The surface covered by the binder centred on a helix with exposed hydrophobic side chains and acidic residues toward both ends. It belonged to a carrier domain-containing protein from Microbacteriaceae, and the design set against it was a helical minibinder of 82 residues.

Target sequence: MEKDALLELVAEILEVEEASATETLEAQGWDSLANLAFIAEIDERLGVQIDADELAKAVTVDDLQALITAQS

Starting binder sequence: SMAQRKAAVLQGMLRTVLKYFYNNPLPVPELEKVVEQLEDILEGMEEILAGETDEGFRHFLERYIKFTKKQIEVAKRRAAAQ

Computed backbone of the complex, before any changes:
């Protein structure tokens, strides 16, 4: 998934106008519900199955992008 | 509180059901069970919400209710597509 598209998805999940690639997910309001929403959206959009335990380790948007690539 | 404990149990159930749903190709009978489990979780969260007045906790429940309703629709569409 392209980084611009991923940032848009993160902003949608967080319900903000713009997500930051440099701030941590947690600092932007990312929580356990956001993890579930991310798993659901990535499956719907890409057919990629995100491992919930690996997702729990993600700190930044770049970590989310790497996870999508690794689990593709 | 008892309501917060019940909500935490429902969160755990939701996480478990969705992990099963998203990590496995499921035949129609299993998709129908997923829908029933999600509907039971939704009903539980709606019951808690109906008895709550704390706005922060109500907002927390409303976020989960909205997400669970969406997942019910996803599971139903997947069942219908087979």
């Amino acid at each position: 998934m392209e980084k611009d598209a991923l940032l848009e998805l993160v902003a949608e999940i967080l319900e903000v106008e713009e997500a930051s690639a440099t701030e941590t997910l947690e600092a932007q309001g990312w929580d356990s519900l956001a993890n579930l929403a991310f798993i659901a959206e990535i499956d719907e959009r890409l057919g990629v199955q995100i491992d919930a335990d690996e997702l729990a380790k993600a700190v930044t948007v770049d970590d989310l992008q790497a996870l999508i690539t690794a689990q593709s | 509180s008892m309501a917060q404990r019940k909500a935490a149990v429902l969160q755990g159930m939701l996480r478990t059901v969705l992990k099963y749903f998203y990590n496995n190709p499921l035949p129609v009978p299993e998709l129908e069970k997923v829908v029933e489990q999600l509907e039971d979780i939704l009903e539980g969260m709606e019951e808690i919400l109906a008895g709550e007045t704390d706005e922060g906790f109500r907002h927390f429940l409303e976020r989960y209710i909205k997400f669970t309703k969406k997942q019910i629709e996803v599971a139903k569409r997947r069942a219908a597509a087979q």

Every structure and outcome here was computed, and none was measured. At the start, binder Phe67 rested on target Leu33, Leu36 and Ala37, while binder Tyr22 lay against target Ile39, Ala40 and Asp43. Each step made one or more swaps in the running best.

The first step combined Arg15→Phe in binder helix 1 with Lys66→His and Arg78→Gly in helix 3. Arg15 had grazed target Leu36, while Lys66 and Arg78 had formed salt bridges with target Glu15 and Asp43, respectively. Binding was expected to decrease relative to the start. Phe15 settled against target Leu36 and Ala52, and its neighbours gained contacts too, but losing those salt bridges may have cost more.

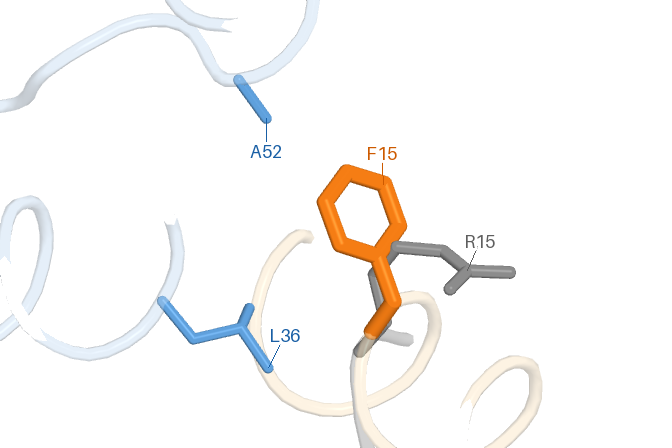
Arg15→Phe beside target Leu36 and Ala52, with the old side chain gray, the new one orange and target residues blue. In every panel, a dashed line is a polar contact in that particular model; the text goes by what most predictions agree on, which may be fewer bonds.

Next came Leu18→Val, at a helix 1 position with no lasting target contact. The short version: likely much better binding, and a new running best. Val18 rested on target Leu36, and binder Lys19 reached target Ala52. The shorter side chain perhaps let the helix sit more snugly.

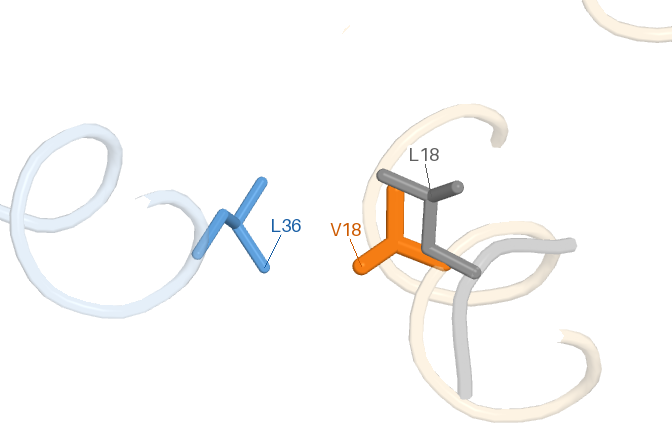
Leu18→Val beside target Leu36.

Arg15→Ala trimmed a side chain that by now leaned on target Leu36. By the model's reckoning, this was a stronger binder, and the swap was carried forward. Alanine kept the Leu36 contact, suggesting that arginine's length and positive charge were unnecessary there.

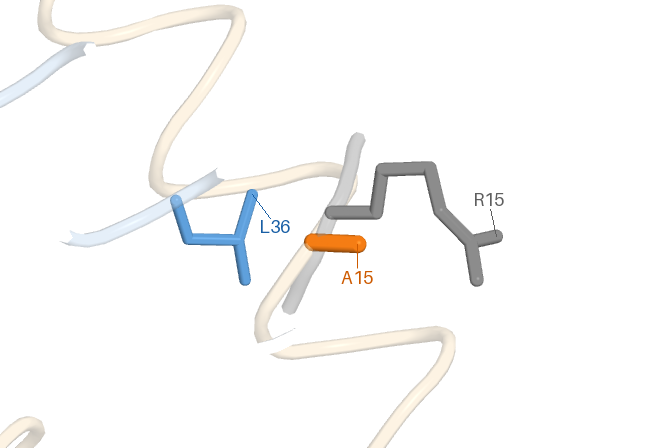
Arg15→Ala beside target Leu36.

In helix 3, Gln71→Ala replaced a residue that only brushed target Ala40. Interaction with the target was predicted to be strongly disfavoured. Ala71 made no stable contact, binder Phe67 reached target Ala40, and binder Arg78 lost a salt bridge to target Glu44. These modest changes did not readily explain so large a drop.

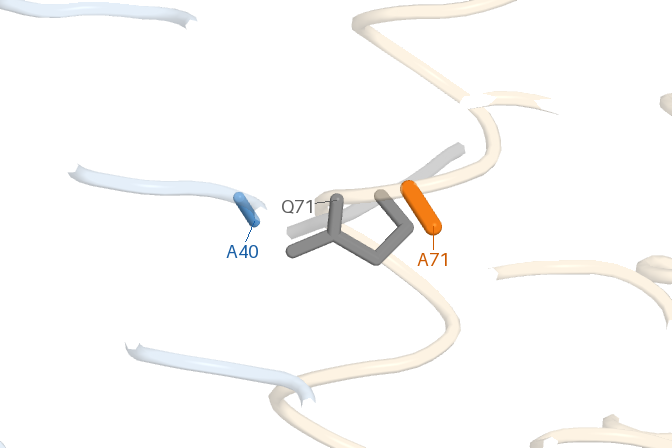
Gln71→Ala near target Ala40.

Ala15→Glu, Phe57→Leu and Val74→Arg came together. Ala15 had touched target Leu36; in helix 3, Phe57 had no regular partner and Val74 lay against target Glu44. Afterwards, the computed affinity was about the same, and the swaps were not kept. Glu15 still touched Leu36, and Leu57 stayed unengaged. Arg74 formed salt bridges with target Glu41 and Glu44 and a hydrogen bond to the Ala40 backbone. Either these added little, or the other swaps offset them.

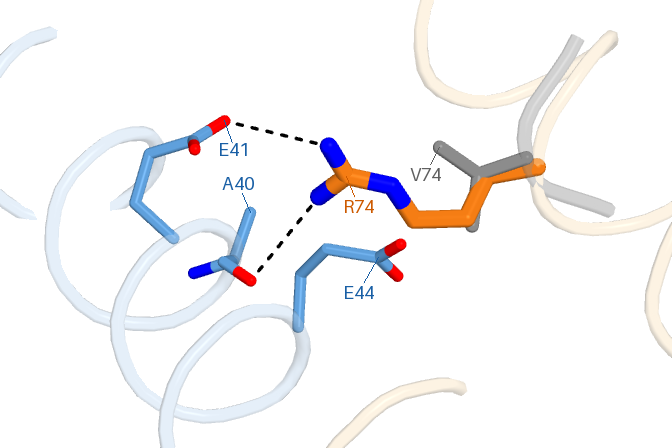
Val74→Arg with target Ala40, Glu41 and Glu44.

Arg63→Asp reversed the charge of a helix 3 residue that had paired with target Asp31 and leaned on Leu33. Binding was expected to fall sharply relative to the running best. Asp63 lost those contacts and sat close to target Glu15, probably trading attraction for repulsion. The salt bridge from binder Arg77 to target Glu44 also disappeared.

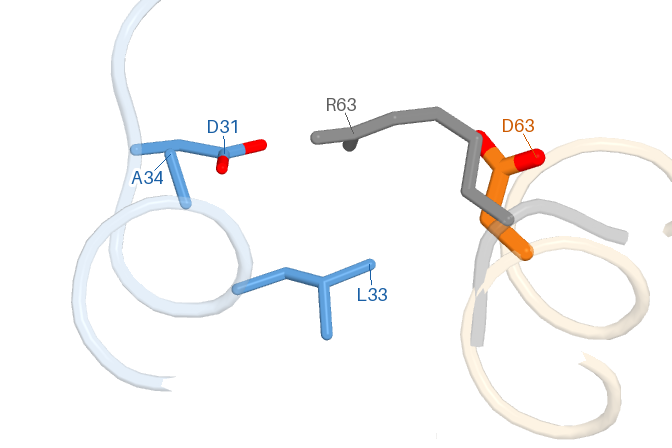
Arg63→Asp with target Asp31, Leu33 and Ala34.

The next step made Leu14→Glu, Lys19→Met and Tyr22→Phe in helix 1. Leu14 had skimmed target Leu36, Lys19 had touched Ala52, and Tyr22 had covered Ile39, Ala40 and Asp43. In short: likely much worse binding. The binder shifted, bringing Glu14 against target Leu36 and pulling Ala15 and Val18 off it. Met19 found no partner, and Phe22 only grazed target Ile50. Losing the tyrosine hydroxyl or putting a charge beside leucine could have contributed, but neither was tested alone.

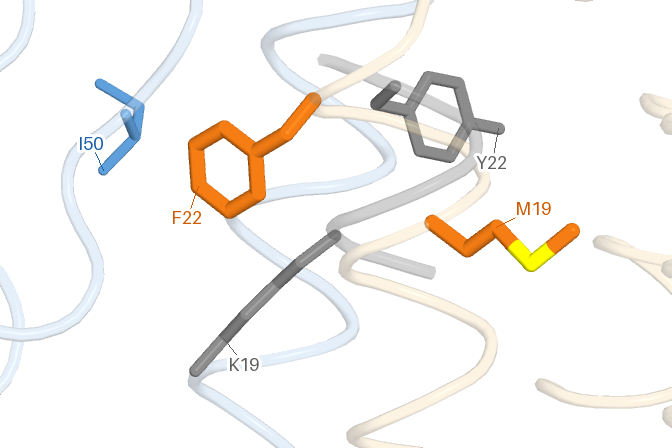
Tyr22→Phe and Lys19→Met with target Ile50, the old binder laid onto the new pose.

Lys19→Tyr put an aromatic ring where lysine had met target Ala52. The model rated it about as good a binder as the running best, which stayed in place. Tyr19 spread across target Leu36, Ile39 and Ala52, and binder Tyr22 gained a backbone hydrogen bond with target Gln49. The broader contact brought no evident benefit.

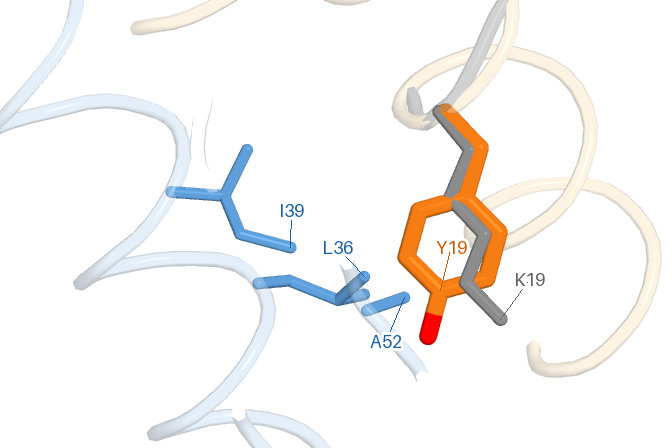
Lys19→Tyr with target Leu36, Ile39 and Ala52.

Arg63→Tyr exchanged the arginine at target Asp31 and Leu33 for a neutral ring. Interaction was predicted to be heavily disfavoured. The binder could no longer be placed reliably, so its contacts were unknown. Together with the aspartate variant, this suggested that the site benefited from a long, positive side chain.

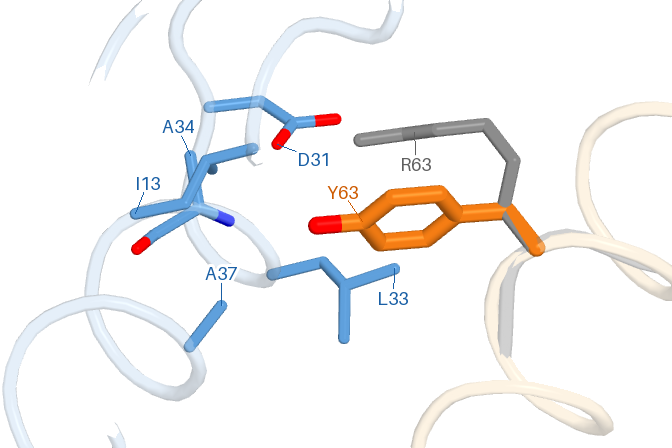
Arg63→Tyr laid onto the earlier pose, with target Ile13, Asp31, Leu33, Ala34 and Ala37.

Val18→Met lengthened a side chain resting on target Leu36. After this swap, the modelled affinity was lower. Met18 only skimmed Leu36, while binder Ala15 and Lys19 lost their packing. With leucine also trailing valine, the position seemed to suit a compact residue.

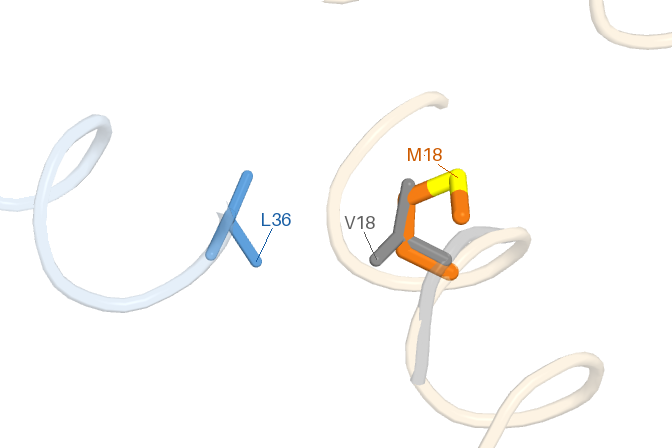
Val18→Met beside target Leu36.

Phe67→Gln replaced the helix 3 ring that covered target Leu33, Leu36 and Ala37. Binding was expected to decrease greatly. No dependable binding arrangement emerged, and a polar amide was presumably a poor substitute on this hydrophobic patch.

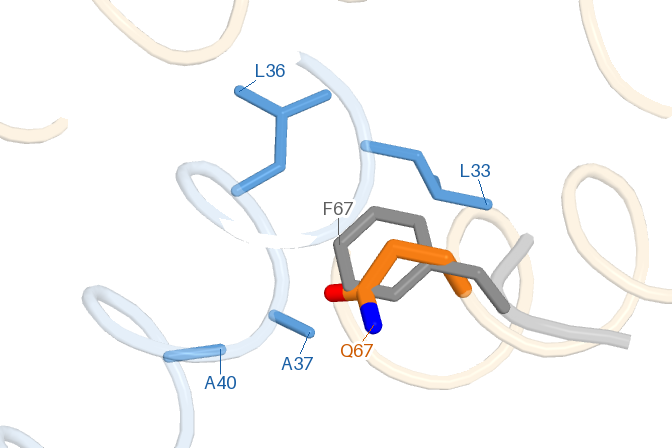
Phe67→Gln with target Leu33, Leu36, Ala37 and Ala40.

One turn along, Lys70→Asn changed a salt bridge partner of target Glu41. The upshot: likely worse binding. Asn70 held no lasting contact, probably because it lacked both the reach and the charge of lysine.

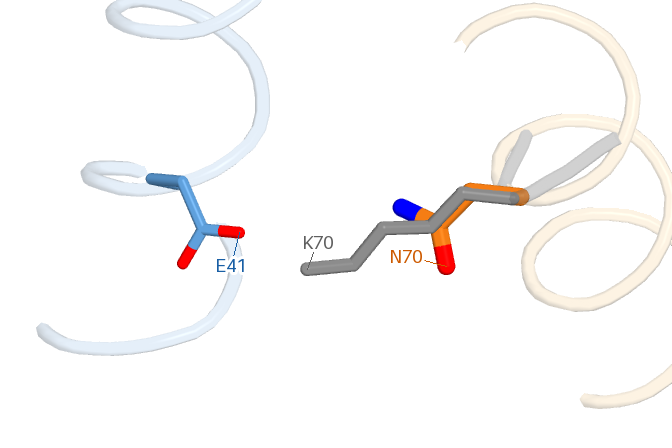
Lys70→Asn near target Glu41.

Lys70→Arg, Val74→Asn and Arg78→Phe followed as a group. Lys70 had paired with target Glu41, Val74 had rested on Glu44, and Arg78 had bridged Asp43 and Glu44. By the model's estimate, this was a far weaker binder. Arg70 reached target Glu41 and Glu44, but Asn74 only brushed Glu44, and Phe78 engaged nothing. The losses near the helix end plausibly outweighed the gain.

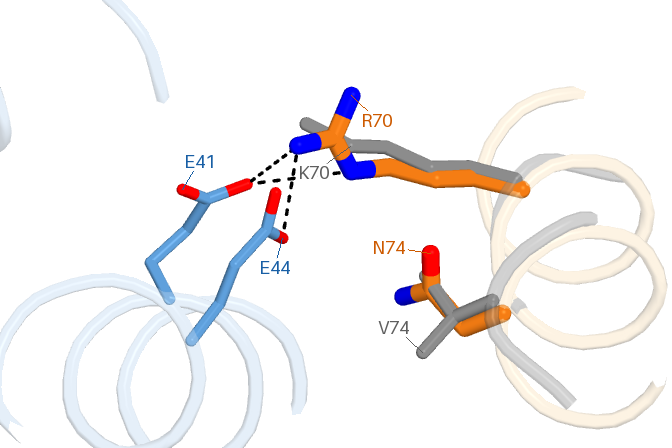
Lys70→Arg and Val74→Asn with target Glu41 and Glu44.

Leu14→Phe, Val18→Leu and Phe67→Tyr all added bulk around target Leu36. Leu14 had grazed it, Val18 had sat against it, and Phe67 had covered it along with Leu33 and Ala37. Under these swaps, interaction was predicted to be strongly disfavoured. The binder's placement became uncertain. Crowding was one possibility, and leucine at position 18 had already fared much worse than valine.

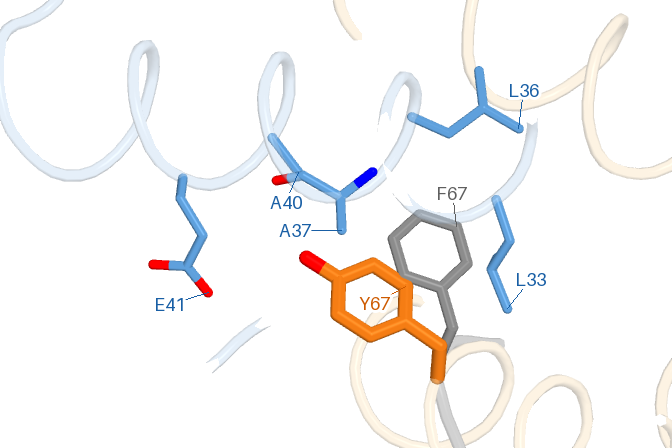
Phe67→Tyr with target Leu33, Leu36, Ala37, Ala40 and Glu41.

Gly51→Glu altered a helix 2 position with no regular target contact. The computed affinity was essentially unchanged, and glycine stayed. Glu51 did not engage the target either, consistent with a site outside the interface.

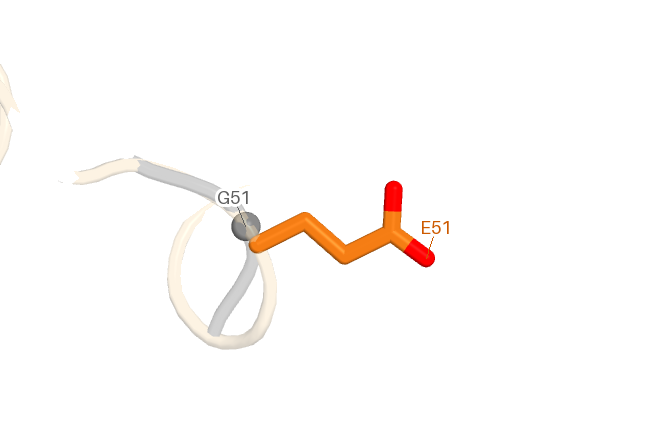
Gly51→Glu, with no target residue close enough to be drawn.

Another step combined Lys19→Leu and Asn23→Ser in helix 1 with Tyr64→His in helix 3. Lys19 had touched target Ala52, Asn23 had brushed Gln49 and Ile50, and Tyr64 had leaned on Leu33 while hydrogen bonding to Ser32. Binding was expected to increase, and this variant became the running best. Leu19 covered target Leu36 as well as Ala52, Ser23 grazed Gln49, and His64 kept the Leu33 contact without the hydrogen bond. Binder Tyr22 gained a backbone hydrogen bond with target Gln49. Leucine's packing may have helped, but Tyr19 had made similar contacts without a gain, so the credit remained unclear.

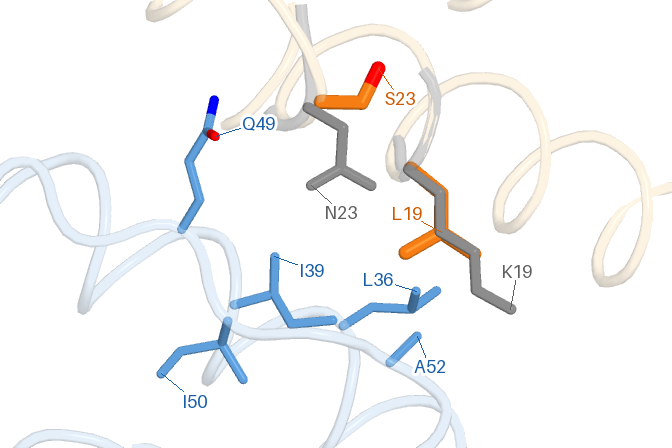
Lys19→Leu and Asn23→Ser with target Leu36, Ile39, Gln49, Ile50 and Ala52.

Then came Arg63→Gly, His64→Phe and Arg78→Glu. Arg63 and His64 had both touched target Leu33, with Arg63 also pairing with Asp31, while Arg78 had bridged Asp43 and Glu44. The short version: likely far worse binding. The model found no convincing placement. Removing positive charges and adding a negative one opposite an acidic surface was a plausible cause.

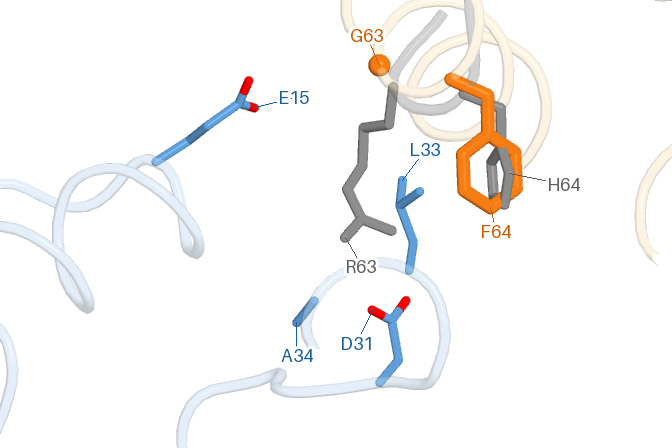
His64→Phe and Arg63→Gly laid onto the earlier pose, with target Glu15, Asp31, Leu33 and Ala34.

Asn24→Val changed a binder loop residue that had skimmed target Gln49. By the model's reckoning, it bound about as well as the running best, and it was not kept. Val24 made no stable contact, and binder Tyr22 lost its backbone hydrogen bond with Gln49, suggesting that this edge contributed little.

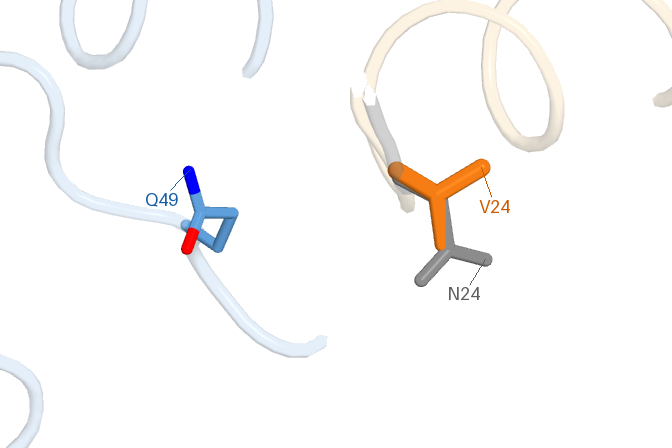
Asn24→Val near target Gln49.

Gln11→Asn, Phe67→Val and Arg78→Lys each shortened a side chain. Gln11, in helix 1, had hydrogen bonded to target Ser32; Phe67 had covered Leu33, Leu36 and Ala37; and Arg78 had paired with Asp43 and Glu44. Interaction was predicted to be sharply disfavoured. Asn11 lost its partner, Val67 reached only Leu33, and Lys78 kept only Asp43. Binder Tyr22 and Val74 also lost their contacts with target Gln49 and Glu44. Poorer coverage of the hydrophobic patch probably contributed, though the swaps were not separated.

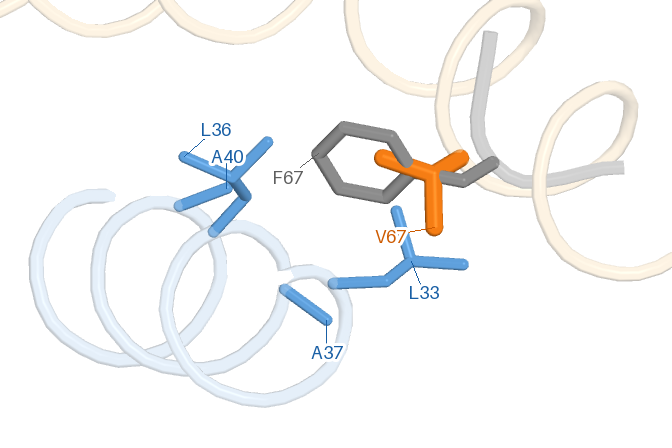
Phe67→Val with target Leu33, Leu36, Ala37 and Ala40.

The best design overall carried Leu18→Val, Arg15→Ala, Lys19→Leu, Asn23→Ser and Tyr64→His. It was predicted to bind far better than the start, with a confidently modelled interface.

Final binder sequence: SMAQRKAAVLQGMLATVVLYFYSNPLPVPELEKVVEQLEDILEGMEEILAGETDEGFRHFLERHIKFTKKQIEVAKRRAAAQ

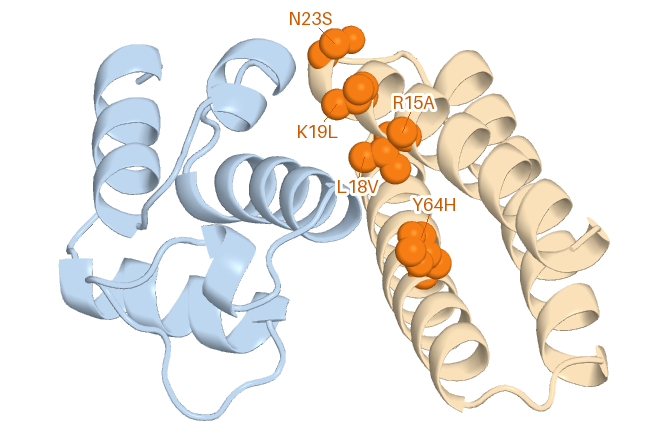
The final complex, with the target pale blue, the binder pale orange and side chains that differ from the start shown as orange spheres.

For this target, the predictions favoured a closely fitted hydrophobic centre. That meant binder Phe67 over target Leu33, Leu36 and Ala37, with compact Val18 and small Ala15 against Leu36. Binder Leu19, Tyr22 and His64 extended the packing, although their individual contributions were not isolated. Around that centre, the predictions favoured long, positive side chains on helix 3: Arg63 for target Asp31, Lys70 for target Glu41 and, judging from combined swaps only, Lys66 for target Glu15 and Arg78 for target Asp43 and Glu44. Keeping binder Gln71 was also favoured, despite its slight contact. The changes to avoid were a longer side chain at position 18, a polar replacement for the ring at 67, and neutralising or reversing the positive charges that faced the target's acidic residues.